User: The target is an HTH cro/C1-type domain-containing protein from Bifidobacterium.

Target sequence: MIKQTKLDEQSIAIADAVKAEAARVGVSGKRLAQDIGRDRNYIYERFRYEKPFDTNDLSIIAKSLGISLESLFQSATFGQQIHRAFAPTQVRAA

Starting nanobody, numbered sequentially along the chain: QVQLVESGGGLVQVGGSLRLSCVVSGSIDSLGLVGWYRQAPGKRREMVADILNLGSTDYAGSVKGRFTISRDNAKKTSYLQMNNVKPEDTGVYYCRLLQFGDYWGQGTQVTVSS

All structures and binding changes discussed here are computed predictions, not laboratory measurements.

The first candidate is S30F, in the nanobody's CDR1, where Ser30 only grazes the target's Gly66. How does it fare?

Reply: It underperforms badly in silico. The model cannot place the nanobody with confidence, so there are no new contacts to read. A large aromatic ring may be hard to accommodate in this version of the interface.

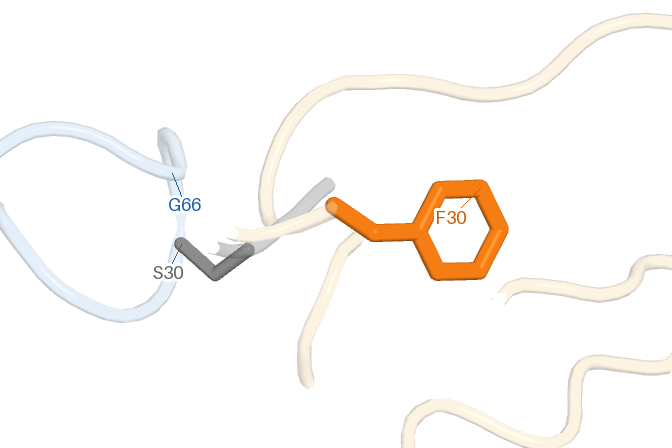
S30F is overlaid on the parent pose near Gly66, with the old side chain gray, the new one orange and target residues blue. In every panel, a dashed line is a polar contact in that particular model; the text counts only contacts that most of the models share.

User: What about S30F+L52I+L98T? Leu52 in CDR2 packs against the target's Val27, Arg31 and Asp35, and Leu98 in CDR3 rests on its Val25.

Reply: The combination is computed to be highly unfavorable, with no reliable pose. Isoleucine and threonine branch closer to the backbone than leucine, which could disturb packing, but S30F already causes a large drop by itself.

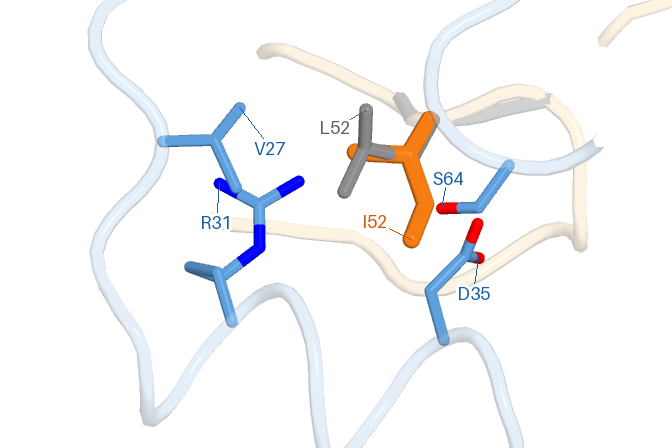
L52I is overlaid on the parent pose beside target Val27, Arg31, Asp35 and Ser64.

User: And S30K+L52N, replacing the serine near target Gly66 and the leucine against Val27, Arg31 and Asp35?

Reply: The modelled interface deteriorates sharply, leaving the arrangement uncertain. Asparagine is shorter and more polar than leucine and may cover that patch poorly, though its effect cannot be separated from the lysine's.

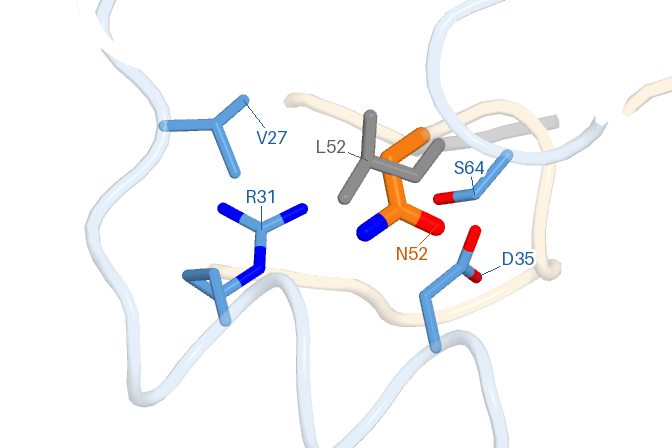
L52N is set on the parent pose among target Val27, Arg31, Asp35 and Ser64.

User: Gly32 in CDR1 lightly brushes the target's Ser64, Leu65 and Gly66. What does G32I do?

Reply: It is predicted to be very harmful, and no dependable complex emerges. Isoleucine may need more room than is available, or the loop may rely on a backbone shape that glycine adopts easily.

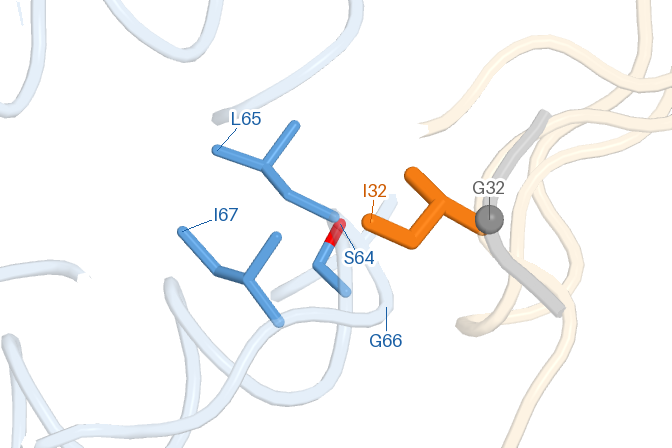
G32I is laid onto the parent pose next to target Ser64, Leu65, Gly66 and Ile67.

User: Next is L31H+I51L+L52S. The nanobody's Leu31 just reaches target Gly66, Ile51 just reaches target Arg31, and Leu52 sits on Val27, Arg31 and Asp35.

Reply: This candidate underperforms by a wide margin in silico and has no trustworthy pose. Serine removes most of the nonpolar surface at position 52, a plausible cause, although any of the three could contribute.

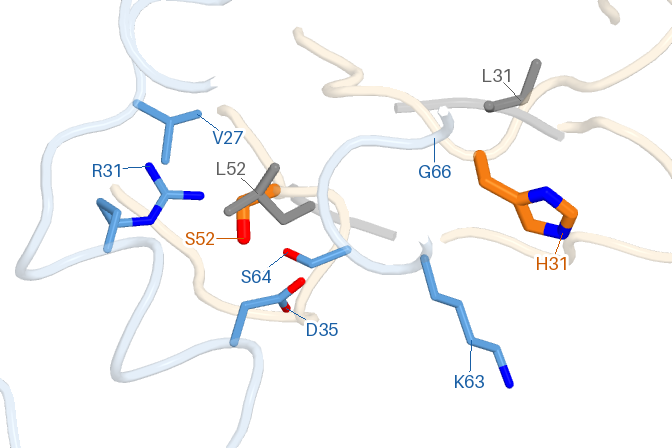
L52S and L31H are overlaid on the parent pose near target Val27, Arg31, Asp35 and Gly66.

User: How about I51P+S56R? Ile51 has only that glancing contact with target Arg31. Ser56, also in CDR2, hydrogen-bonds through its backbone to Arg31 and Asp35, makes a further hydrogen bond to Asp35, and packs against Gln34 and Asp35.

Reply: The pair is computed to be strongly unfavorable, and the docking is unresolved. Proline could distort the strand leading into CDR2, while arginine puts a long, positive side chain near the target's Arg31.

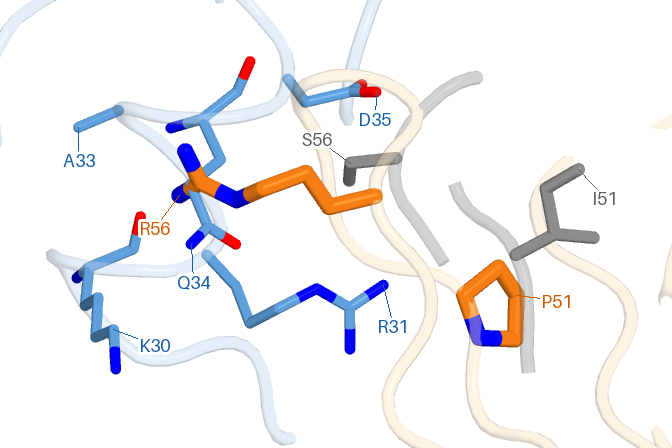
S56R and I51P are placed on the parent pose by target Arg31, Gln34 and Asp35.

User: S56Q+L98Q changes that same serine, bonded to target Arg31 and Asp35, and the leucine on target Val25. What happens?

Reply: The modelled interface gets much worse, with no convincing pose. Glutamine can hydrogen-bond, but it may be too long for serine's close fit against the helix. The role of Gln98 remains unclear.

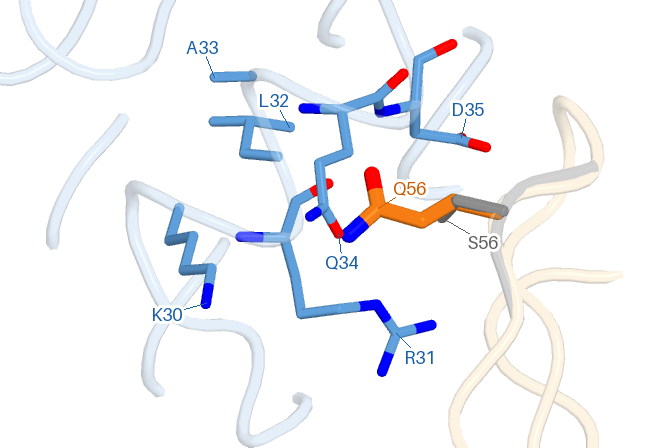
S56Q is overlaid on the parent pose along target residues Lys30 to Asp35.

User: What of G32S+L52Y+L98Y? The glycine skims target Ser64 to Gly66, Leu52 meets Val27, Arg31 and Asp35, and Leu98 meets Val25.

Reply: Together they are predicted to do severe harm, and the model settles on no clear placement. All three add bulk, so crowding is possible, but none can be singled out.

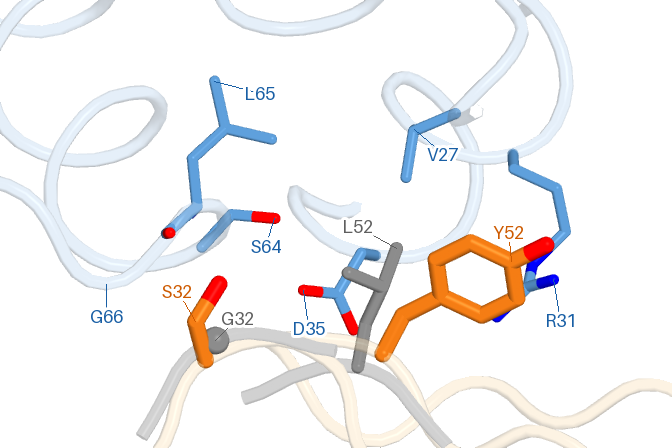
L52Y and G32S appear on the parent pose near target Val27, Arg31, Asp35 and Ser64 to Gly66.

User: Now L54A+G55H+L98I. In CDR2, Leu54 packs against the target's Asp35, Ile36, Ile60 and Ser64, and both it and Gly55 make backbone hydrogen bonds to Asp35. Leu98 lies on Val25.

Reply: This one falls far below the parent sequence in silico, without a credible pose. Alanine probably cannot reach the two target isoleucines, and histidine might strain the turn at Gly55. The mutation at 98 cannot be judged separately.

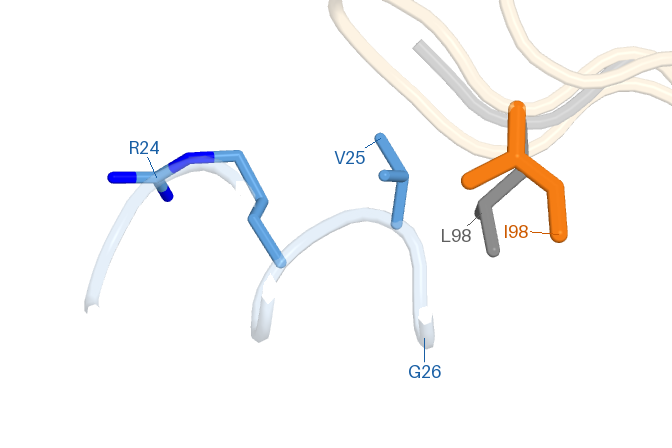
L98I is laid onto the parent pose beside target Arg24, Val25 and Gly26.

User: What does S56D do alone, in place of the serine that bonds to target Arg31 and Asp35 and leans on Gln34?

Reply: It is computed to be very unfavorable, and the complex becomes uncertain. Aspartate would put a negative charge beside the target's Asp35 and lose serine's hydroxyl donor. Together with the arginine and glutamine candidates, this suggests a preference for something small and neutral.

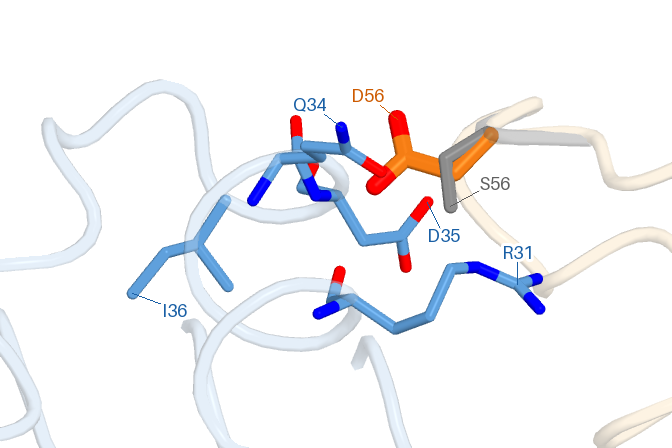
S56D is overlaid on the parent pose near target Arg31, Gln34, Asp35 and Ile36.

User: Gln99 in CDR3 hydrogen-bonds to the backbone of target Gly66. How does Q99E compare?

Reply: The modelled interface deteriorates greatly, and no pose can be trusted. Glutamate has nearly the same shape but lacks the amide NH2. If glutamine donates to the Gly66 carbonyl, the mutation would replace that bond with two oxygens facing each other.

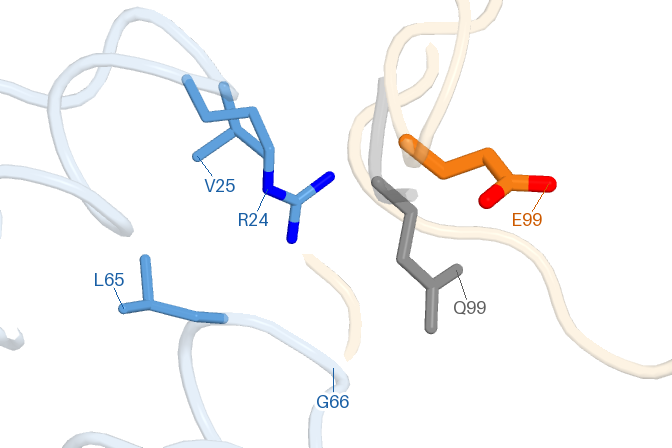
Q99E is shown with target Arg24, Val25, Leu65 and Gly66.

User: And L54M+D58N? Leu54 bonds to target Asp35 through its backbone and packs on Asp35, Ile36, Ile60 and Ser64. Asp58 in CDR2 sits at the edge of target Arg31.

Reply: The pair is predicted to be highly harmful, with the nanobody's position left in doubt. Neutralizing Asp58 might weaken an attraction to Arg31, or methionine might fit differently. This candidate cannot distinguish the two.

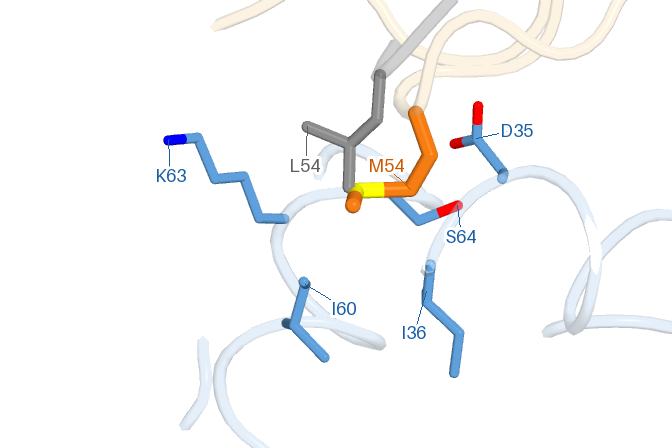
L54M is set on the parent pose among target Asp35, Ile36, Ile60, Lys63 and Ser64.

User: What about N53G+L54M? Asn53 in CDR2 hydrogen-bonds to the backbone of target Lys63 and packs on Lys63 and Ser64. Leu54 has the contacts just described.

Reply: This candidate outperforms the starting design in silico and becomes the parent sequence. Gly53 forms a backbone-to-backbone hydrogen bond with target Ser64. Met54 keeps the backbone bond to Asp35 and packs on Asp35, Ile60, Lys63 and Ser64, but no longer on Ile36. Glycine may let the loop settle closer to the helix, although neither mutation is tested alone.

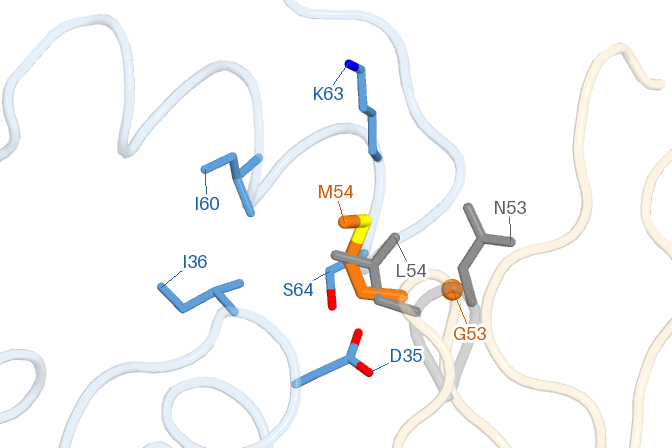
N53G and L54M are shown with target Asp35, Ile36, Ile60, Lys63 and Ser64.

User: On that parent sequence, what does L98R do? Leu98 packs against target Val25.

Reply: It is predicted to be helpful and is carried forward. Arg98 still packs on Val25 and adds a hydrogen bond to that residue's backbone. Arginine's long hydrocarbon stem probably stands in for leucine, while its tip can reach a carbonyl exposed at the end of the helix.

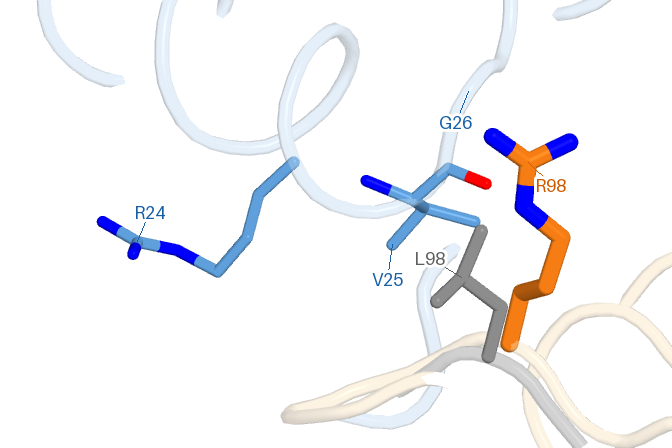
L98R is shown beside target Arg24, Val25 and Gly26.

User: Next is S30F+M54L+F100R. Ser30 grazes target Gly66. Met54 bonds to Asp35 and packs on Asp35, Ile60, Lys63 and Ser64, and Phe100 in CDR3 rests on target Ile67.

Reply: The modelled interface improves, and all three mutations enter the parent sequence. Arg100 forms a salt bridge with target Glu21, hydrogen-bonds to the backbone of Ser71, and packs on Glu21, Arg24 and Ile67, though it brings a like charge close to Arg24. Phe30 packs on Lys63. Leu54 trades Lys63 for Ile36, and Gly53 gains a backbone bond to Asp35.

The arginine's contacts are an appealing explanation, but the credit cannot be divided. Since S30F alone is very unfavorable in the starting design, its effect seems to depend on the surrounding sequence.

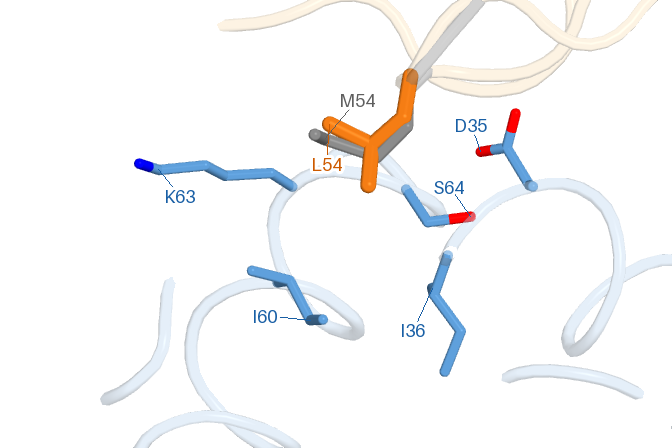
M54L is shown among target Asp35, Ile36, Ile60, Lys63 and Ser64.

User: Leu52 now packs against target Val27, Arg31, Asp35 and Ser64. How does L52N fare by itself?

Reply: It is computed to be strongly unfavorable, so the parent sequence stays. Asn52 hydrogen-bonds to Asp35 and Ser64, and Phe30 picks up target Ile67. However, leucine's packing disappears, as do the backbone bonds from Gly53 to Asp35 and Ser64 and from Leu54 to Asp35. Leucine probably seats the loop so that its backbone can make those bonds, and the new polar contacts do not compensate.

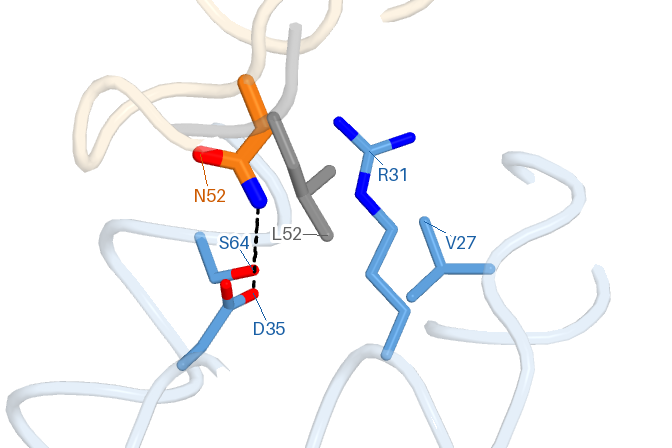
L52N is shown with target Val27, Arg31, Asp35 and Ser64.

User: What about G53A+R98N+R100F? Gly53 has backbone bonds to target Asp35 and Ser64, and Arg98 bonds to and packs on Val25. Arg100 pairs with Glu21, bonds to Ser71 and packs on Glu21, Arg24 and Ile67.

Reply: The candidate underperforms heavily in silico and is not kept. Ala53 packs on Ser64 but loses both backbone bonds. Asn98 still touches Val25 and bonds to the backbone of Arg24 instead, while Phe100 retains only Ile67. Elsewhere, Leu52 loses Ser64 and Ser56 loses a hydrogen bond to Asp35. A loosened CDR2 and the missing salt bridge could both contribute.

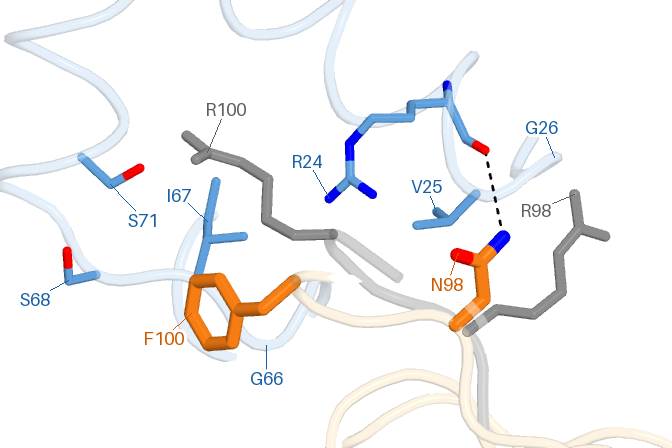
R100F and R98N are shown near target Arg24, Val25, Gly66, Ile67 and Ser71.

User: Which design is best overall?

Reply: The one carrying S30F+N53G+L98R+F100R relative to the start. It far outperforms the starting nanobody in silico, and its interface is predicted with confidence.

Final sequence: QVQLVESGGGLVQVGGSLRLSCVVSGSIDFLGLVGWYRQAPGKRREMVADILGLGSTDYAGSVKGRFTISRDNAKKTSYLQMNNVKPEDTGVYYCRLRQRGDYWGQGTQVTVSS

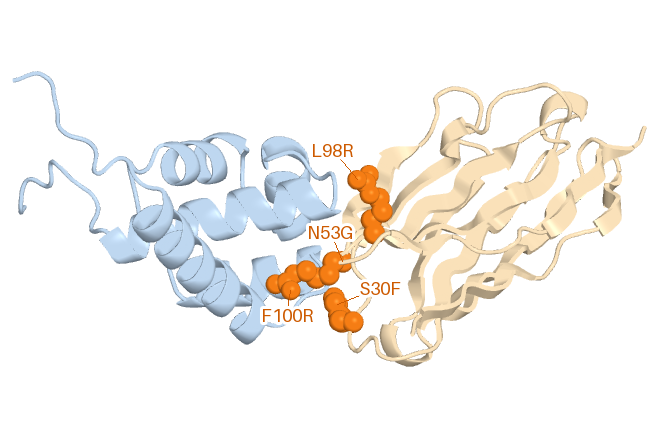
The whole final complex is shown with the target pale blue, the nanobody pale orange and side chains that differ from the start as orange spheres.

User: What does this target want from a binder?

Reply: The predictions favor a CDR2 that lies close against the target's helices, with the backbone of nanobody residues 53 to 56 bonding to target Asp35. That goes with glycines at 53 and 55 and a small, neutral serine at 56. Leu52 covers target Val27, Arg31, Asp35 and Ser64, while Leu54 reaches Ile36 and Ile60, where methionine can also serve. Asp50 supplies a salt bridge to target Arg31, though it is never varied.

In CDR3, the predictions favor long hydrogen-bond donors: Arg98 at target Val25, Gln99 at the Gly66 backbone and, with support only from combined mutations, Arg100 at Glu21 and Ser71. In CDR1, Phe30 can rest on target Lys63, but it is accommodated only alongside the other mutations.

The clearest things to avoid, each computed to be unfavorable alone, are a negative charge at 56 or 99, bulky isoleucine at 32, and polar asparagine in place of Leu52.